The target was the lipid/polyisoprenoid-binding YceI-like domain-containing protein from Flavobacterium.

Target sequence: MGKKVVIALTVQANSLYTMNNPSPADINAKCSLSDDNSGRSANGTLEDFKSNVYINQDVKWIGLTTDAGFSVSIDSIVYEPNFSDVNFFDSSTIKGTGGRSGNSTAKVKDDSNLLKKIDKYSIYFSIYANANNFKSFQIDPKLAANP

Starting minibinder sequence: KSREEKIKEAVKLLKERFPQFSREDVEDILARLYLLVEEAQKLGVPVSKLDRLLLERAADIAPGHSEEDLEEIAEEVKEIAKEILAEENQ

Modelled complex:
Amino acid sequence: MGKKVVIALTVQANSLYTMNNPSPADINAKCSLSDDNSGRSANGTLEDFKSNVYINQDVKWIGLTTDAGFSVSIDSIVYEPNFSDVNFFDSSTIKGTGGRSGNSTAKVKDDSNLLKKIDKYSIYFSIYANANNFKSFQIDPKLAANP
Amino acid sequence: KSREEKIKEAVKLLKERFPQFSREDVEDILARLYLLVEEAQKLGVPVSKLDRLLLERAADIAPGHSEEDLEEIAEEVKEIAKEILAEENQ
């Protein structure tokens, strides 16, 4: 029996927001991923960050920043079929709740065939400098399923 | 005690002290603010500098409450997060 997992995307929001035409490397340098279940990146990159999630349990993605005045919303979670073993969820796109503190939640399928498989996905997120001004970005981490 | 057990105990204490907040809001406030405190410590940002940010996040989660109530619960969650994180580092 597993548990709910919360995955946090933390952004140096002021720095990334003010950057002109940031490259993928620039975005990676201004973001970090963590979760409440010992997720880690084997080589320190966002692309290799892997969260351990559980069949038939919720996964929630939230955005964080320590920069006052800014907020980070999770806009959607999108399955990447070309680099995944399987989609862990019932939908290829999990929409966020909207607004400047939006988050996304979905339940991992109750399917033991997910065990030992990898789900690669994209996090689409936005940095809000205020209610009316935001910029949007993406990163591509991974999930691994557990019993 | 595990982090999960400490968090469950904290939810009970927060609900007792702040009965005006729903259990769902207490859980969300605790989870988000806890992770924000943890990340600030990892980045070397003094937790004492986070008060406005923590208030803003609590208000986003539970917008039907007075600023005074939101300030009080955010401060209590900050102190709880500091205690749990300090114990894990011992």
């Amino acid at each position: 029996m597993g548990k709910k997992v919360v995955i946090a995307l933390t952004v140096q929001a002021n720095s990334l927001y003010t950057m002109n035409n940031p490259s993928p490397a620039d975005i990676n340098a201004k973001c970090s991923l963590s979760d409440d279940n010992s997720g880690r990146s084997a080589n320190g990159t966002l692309e290799d960050f892997k969260s351990n999630v559980y069949i038939n349990q919720d996964v929630k993605w939230i955005g964080l920043t320590t920069d006052a005045g800014f907020s980070v919303s999770i806009d959607s979670i999108v399955y990447e079929p070309n680099f995944s073993d399987v989609n862990f969820f019932d939908s290829s796109t999990i929409k966020g709740t909207g607004g400047r503190s939006g988050n996304s939640t979905a339940k991992v399928k109750d399917d033991s065939n997910l065990l030992k498989k990898i789900d690669k996905y994209s996090i689409y997120f936005s940095i809000y400098a205020n209610a009316n001004n935001f910029k949007s970005f993406q990163i591509d981490p991974k999930l691994a399923a557990n019993p | 005690k595990s982090r999960e057990e400490k968090i469950k105990e904290a939810v009970k204490l927060l609900k007792e002290r702040f009965p005006q907040f729903s259990r769902e809001d207490v859980e969300d406030i605790l989870a988000r603010l806890y992770l924000l405190v943890e990340e600030a410590q990892k980045l070397g940002v003094p937790v004492s500098k986070l008060d406005r940010l923590l208030l803003e996040r609590a208000a986003d989660i539970a917008p039907g409450h007075s600023e005074e109530d939101l300030e009080e619960i955010a401060e209590e969650v900050k102190e709880i997060a500091k205690e749990i994180l300090a114990e894990e580092n011992q």

Nothing here was measured at the bench; the structures and outcomes alike are computed predictions.

The first step was Asp60Leu, in helix 3 of the binder. The predicted effect on affinity was a decline from the starting design. Asp60 had rested against the target's Ser101 and hydrogen-bonded to it, which a leucine side chain cannot do. Losing that bond may have mattered, but the mutant could not be placed reliably on the target. The starting design remained the incumbent.

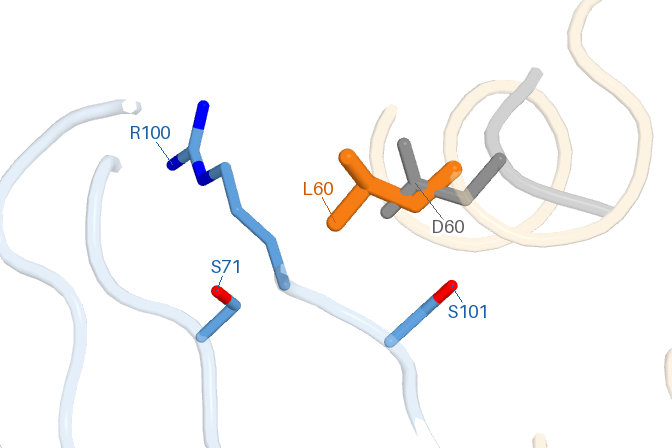
Asp60Leu near target Ser71, Arg100 and Ser101, with the old side chain in gray, the new one in orange and target residues in blue. Each close-up shows one of several predicted models, with close polar atoms joined by dashes; the discussion ignores those that don't recur across predictions.

Leu43Val in helix 2, paired with Arg57Lys in helix 3, probably made no difference to modelled binding. Either residue at 43 only grazed target Thr66. Lys57 exchanged the arginine's uncomfortable proximity to target Arg100 for a hydrogen bond to the backbone of target Gly63, while binder Leu36 came off Thr66. These effects may have cancelled, and neither mutation was kept.

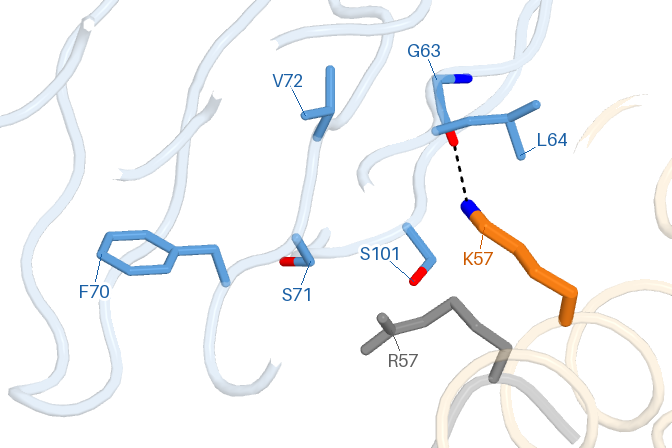
Arg57Lys among target Gly63, Leu64, Phe70, Ser71, Val72 and Ser101.

The variant with Ser2Asp in the N-terminal loop and Glu39Ala in helix 2 behaved in the prediction much like the incumbent, which stayed. Position 2 made no lasting contact either way. Glu39 had leaned on target Thr10 and hydrogen-bonded to target Ser32, and alanine kept only the packing. Binder Leu36 also left target Thr66, and binder Arg57 drew away from target Arg100. The glutamate's hydrogen bond seemed to bring little net benefit.

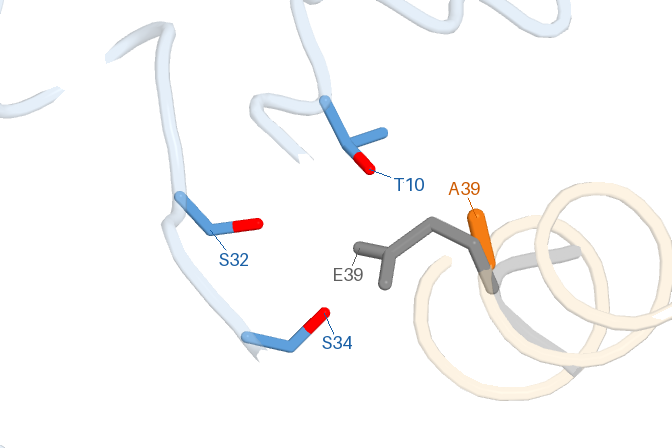
Glu39Ala opposite target Thr10, Ser32 and Ser34.

As I read the prediction, Glu39Gly was a large gain for binding, and it became the incumbent. With the side chain gone, the packing on target Thr10 disappeared, the pose shifted, and the binder's own backbone hydrogen-bonded to target Ser32. Binder Leu35 settled onto target Ser34 and Asp35, and binder Lys42 onto Ser32. The salt bridge from binder Asp28 to target Lys60 was lost, as were Leu36's contact with target Thr66 and Arg57's proximity to target Arg100. Since alanine had brought no such gain, I inferred that even a methyl group held helix 2 off the target's strand.

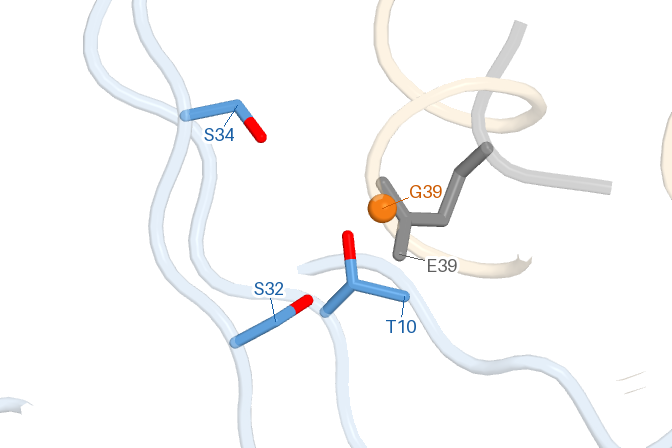
Glu39Gly with target Thr10, Ser32 and Ser34.

Leu35Asn, a turn earlier in helix 2, was predicted to render the binder far less sticky and was dropped. The leucine had covered target Val6, Ala8, Ser34 and Asp35. Asparagine instead lay against target Asp36 and hydrogen-bonded to target Ser38, in a shifted pose that also brought binder Arg32 and Leu36 onto Asp36, the arginine forming a salt bridge. Leu36 left target Leu64, and binder Gly39 and Lys42 both let go of target Ser32. A polar amide was presumably a poor partner for the hydrophobic Val6 and Ala8.

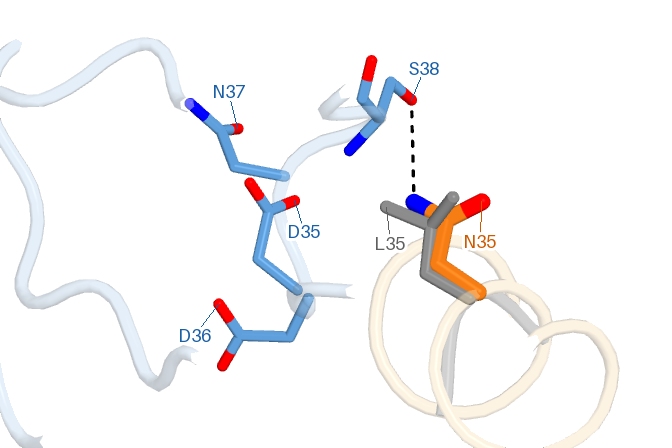
Leu35Asn near target Asp35, Asp36, Asn37 and Ser38, with the old binder laid onto the new pose.

With Gly39Asn, predicted engagement with the target faded sharply, so glycine stayed. Its backbone had been bonded to target Ser32, whereas the mutant gave no trustworthy pose to inspect. My guess was that the side chain crowded the spot where helix met strand.

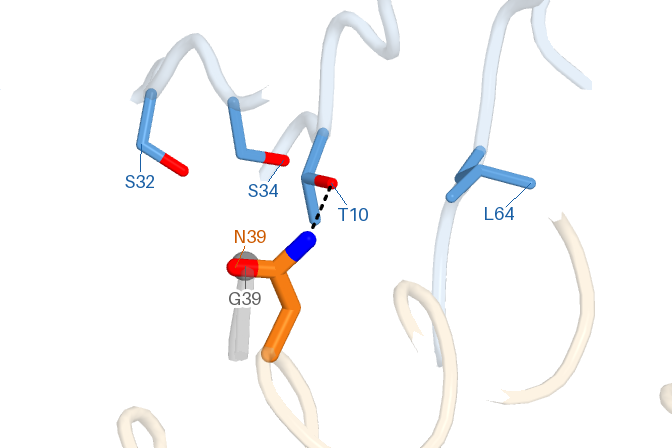
Gly39Asn beside target Thr10, Ser32, Ser34 and Leu64.

The next step combined Arg32Glu in helix 2 with Leu53Phe in helix 3. Computed affinity showed a decline from the incumbent, and both were discarded. Glu32 still touched target Ile62 and removed a positive charge from beside target Lys60, while Phe53 covered target Thr66, Asp67 and Ala68 just as leucine had. The contacts did not explain the loss, and neither mutation could be blamed alone.

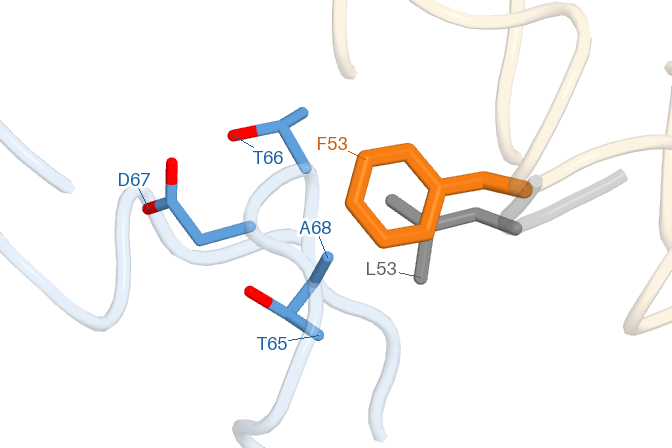
Leu53Phe against target Thr65, Thr66, Asp67 and Ala68.

The Leu53Ala variant behaved as a greatly improved binder in the model and took over as incumbent, carrying Gly39 with it. Where leucine had spanned the target loop from Thr66 to Ala68, alanine touched only Thr66. Binder Glu56, a turn further along, now lay against Ala68 and hydrogen-bonded to the backbone of target Gly69. The smaller side chain apparently let helix 3 seat itself better against the loop.

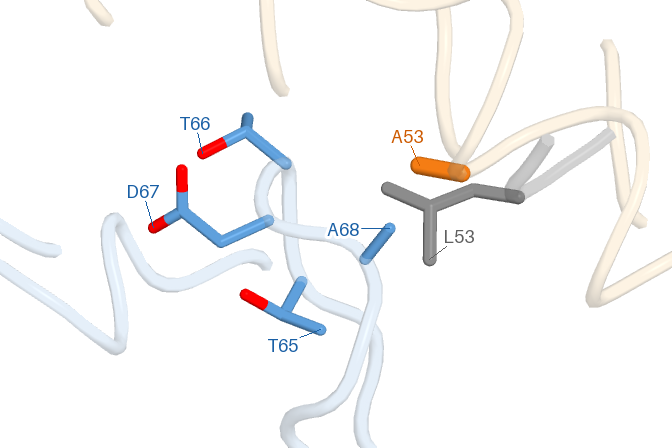
Leu53Ala alongside the target segment from Thr65 to Ala68.

To my eye, Glu38Leu with Lys42Glu, both in helix 2, was a non-event for predicted binding, and the pair was not retained. Leu38 sat on target Ser34 as the glutamate had. Lys42 had touched target Ser32 and donated a hydrogen bond to the backbone of target Leu33, but Glu42 only skimmed that strand. A new bond from binder Arg3 to the backbone of target Asn37 may have compensated.

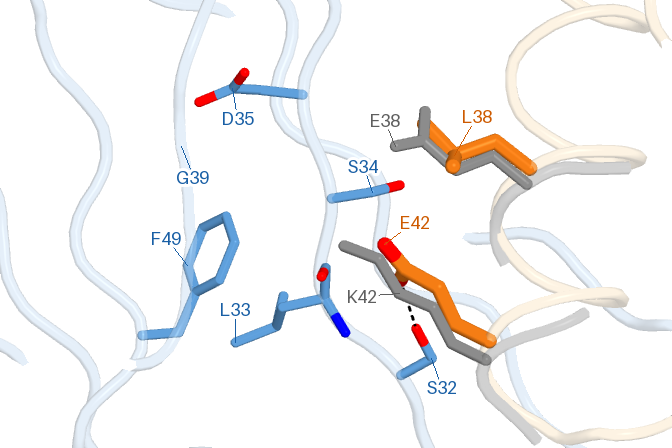
Lys42Glu and Glu38Leu near target Ser32, Leu33, Ser34 and Asp35.

Gly39Ala made the modelled binder less sticky, and the incumbent stood. The methyl group met target Thr10, and binder Leu36 reached target Thr66, but the backbone bond to target Ser32 was gone. Binder Glu38 also lost target Ser34, and binder Lys42 lost Ser32 and Leu33 on the same strand. This fitted the idea that a very small side chain was enough to lever the helix away.

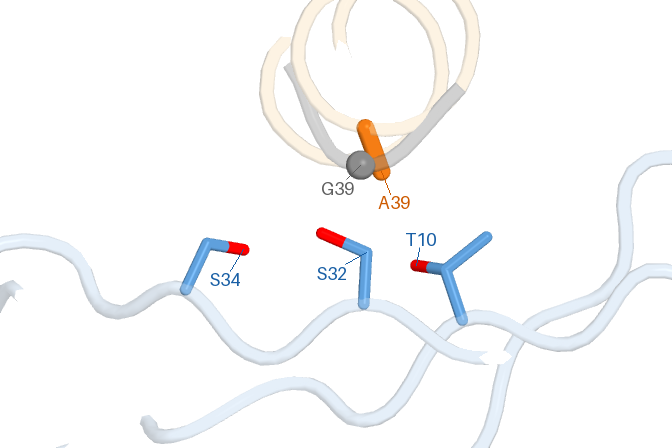
Gly39Ala facing target Thr10, Ser32 and Ser34.

When Glu38Thr and Ala53Tyr were made together, computed engagement fell steeply, and neither went forward. Thr38 hardly reached target Ser34, on which the glutamate had rested. Tyr53 gave up alanine's seat on target Thr66 and merely brushed Asp67 and Ala68. Binder Glu56 lost its hold on that loop, although binder Arg3 gained a bond to the backbone of target Asn37. I suspected the bulky ring, but this step did not isolate it.

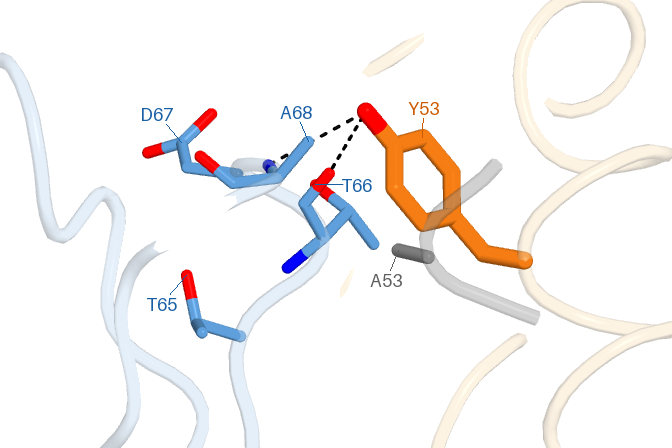
Ala53Tyr next to target Thr65, Thr66, Asp67 and Ala68.

Gly39Asn then came up again, this time with Ala53 in place. The affinity prediction was a decline from the incumbent, so glycine was retained. The asparagine looked well accommodated, fitting against target Thr10 and Ser32 and hydrogen-bonding to both and to the backbone of target Ala8. Binder Leu36 gained target Thr66 too. However, binder Glu38 and Lys42 lost their packing on target Ser34 and Ser32, respectively. Side-chain hydrogen bonds seemingly could not replace the close backbone approach that glycine allowed.

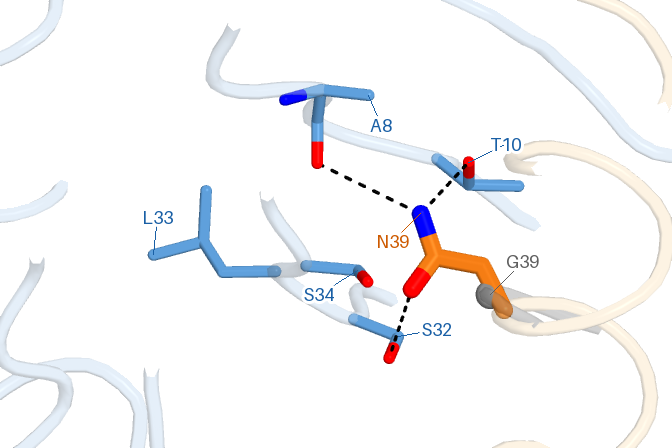
Gly39Asn amid target Ala8, Thr10, Ser32, Leu33 and Ser34.

Arg32Asn with Glu38Lys, both in helix 2, probably improved binding according to the model, and they joined Gly39 and Ala53 in a new incumbent. Asn32 largely withdrew from target Ile62 and Leu64, and removed the like charge beside target Lys60. Lys38 kept the contact with target Ser34 and added a hydrogen bond to the backbone of target Asp35. Binder Leu35 picked up target Val6, and binder Arg3 bonded to the backbone of target Asp36, though it also neared target Lys3 and binder Lys42 slipped off target Ser32. Relief of repulsion and the new backbone bonds were both plausible causes, so the credit belonged to the pair.

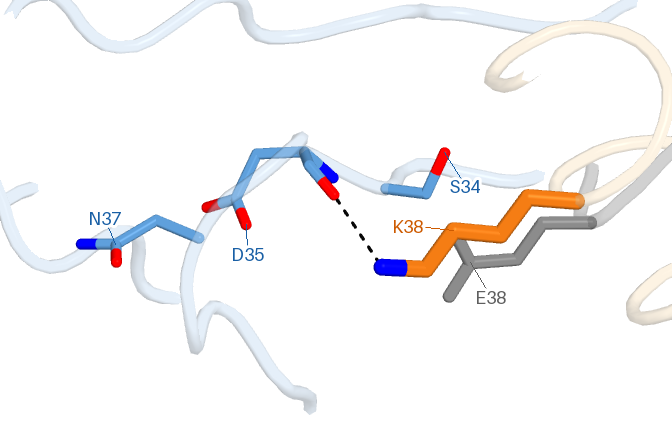
Glu38Lys by target Ser34, Asp35 and Asn37.

The way I saw it, Ala40Ser in helix 2 did nothing for predicted binding, and it was left behind. Both residues made only glancing contact with target Thr10 and Thr66, so the added hydroxyl apparently found no useful partner.

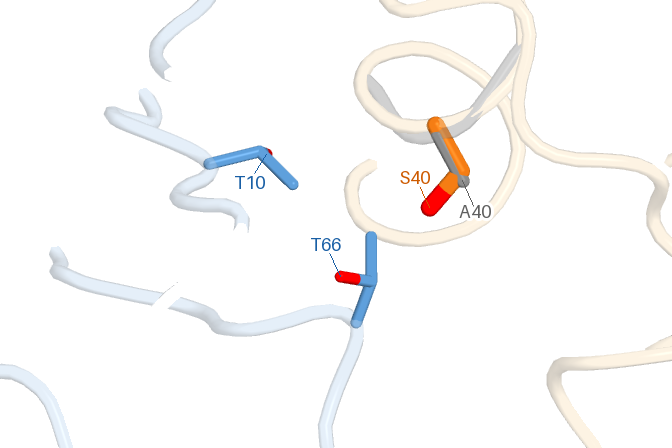
Ala40Ser near target Thr10 and Thr66.

Asn32Glu left the binder no more or less sticky in the prediction, and asparagine stayed. Glutamate rested on target Ile62, where asparagine had only skirted Ile62 and Leu64, but it formed no salt bridge with target Lys60. This tolerance hinted that Phe53 had been the trouble in the earlier Arg32Glu and Leu53Phe pair, although the backgrounds differed.

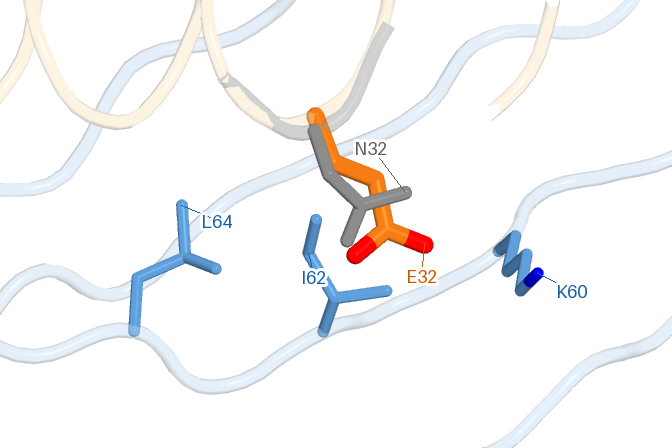
Asn32Glu with target Lys60, Ile62 and Leu64.

With Arg3Tyr in helix 1 and Val45Gln in the loop after helix 2, expected engagement remained steady, and the incumbent was unchanged. Tyr3 still lay on target Asp36, shedding both the arginine's bonds to the backbone of target Asp36 and Asn37 and its like-charge encounter with target Lys3. Gln45 kept valine's contact with target Gln12 but not with Thr66. The relief and the losses may have balanced.

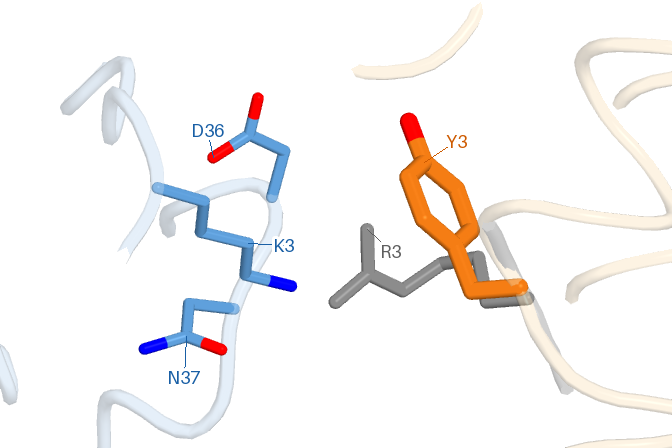
Arg3Tyr beside target Lys3, Asp36 and Asn37.

For Gly39His, the computed affinity was a large decline from the incumbent, and the mutation was rejected. The ring pressed on target Thr10 and Ser32 and hydrogen-bonded to the serine in place of the backbone. Binder Asp28 regained its salt bridge to target Lys60, and binder Asn32 settled on target Ile62 and Leu64. Further along, binder Lys38, Lys42 and Leu43 lost target Ser34, Leu33 and Thr10, respectively. Once more, a side chain here seemed to act as a wedge.

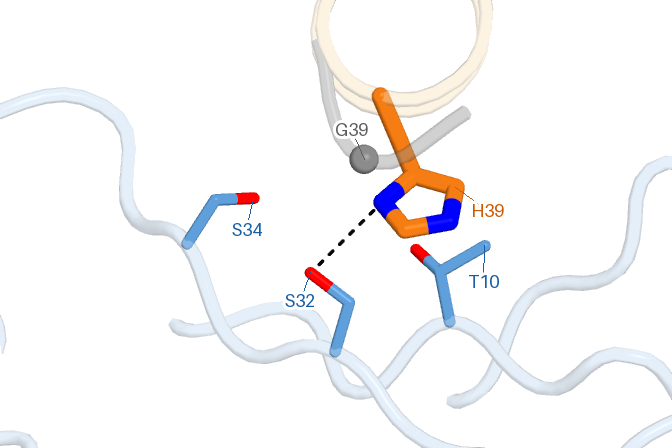
Gly39His opposite target Thr10, Ser32 and Ser34.

Lys82Gln, in helix 4, probably had no effect on modelled binding and was not adopted. Neither side chain made sustained contact with the target, which presumably explained why removing the charge mattered so little.

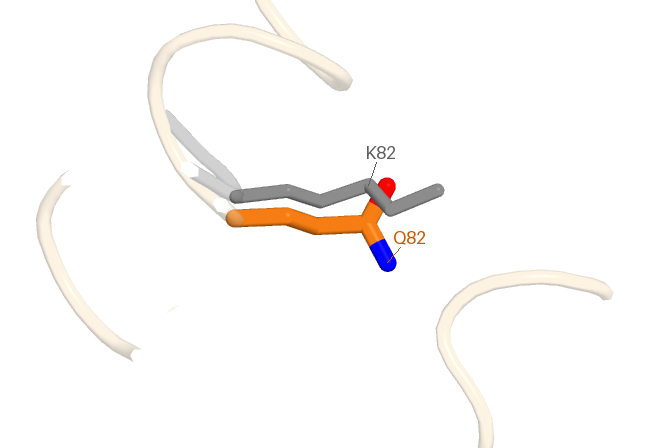
Lys82Gln, with no target residue close enough to be drawn.

The best design overall carried Arg32Asn, Glu38Lys, Glu39Gly and Leu53Ala. It was predicted to bind far better than the start, with a confidently modelled interface.

Final sequence: KSREEKIKEAVKLLKERFPQFSREDVEDILANLYLLVKGAQKLGVPVSKLDRALLERAADIAPGHSEEDLEEIAEEVKEIAKEILAEENQ

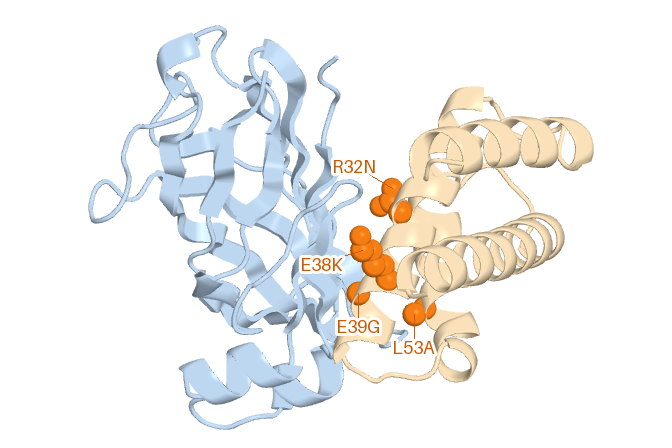
The whole final complex, with the target in pale blue, the binder in pale orange and the side chains that differ from the start as orange spheres.

What the predictions favored was a binder whose helix 2 lay close along the target strand from Ser32 to Asp35. That called for glycine at binder position 39, its backbone bonded to Ser32, and hydrophobic leucine at 35 over target Val6 and Ala8. Binder Leu36 and Leu43 added packing on target Leu64 and around Thr10. Lysines at 38 and 42 reached the target's backbone, though Lys42 appeared replaceable and Lys38 was favored only as tested, together with Asn32.

On helix 3, the predictions favored a small residue, alanine, at 53 against target Thr66, with binder Glu56 reaching target Ala68 and Gly69. Binder positions 3, 40, 45 and 82 tolerated the mutations tried, and 32 accepted asparagine or glutamate. The things to avoid were a side chain at 39, however good its hydrogen bonds looked, a polar residue such as asparagine at 35, bulk at 53 and, at least in the starting pose, leucine in place of Asp60.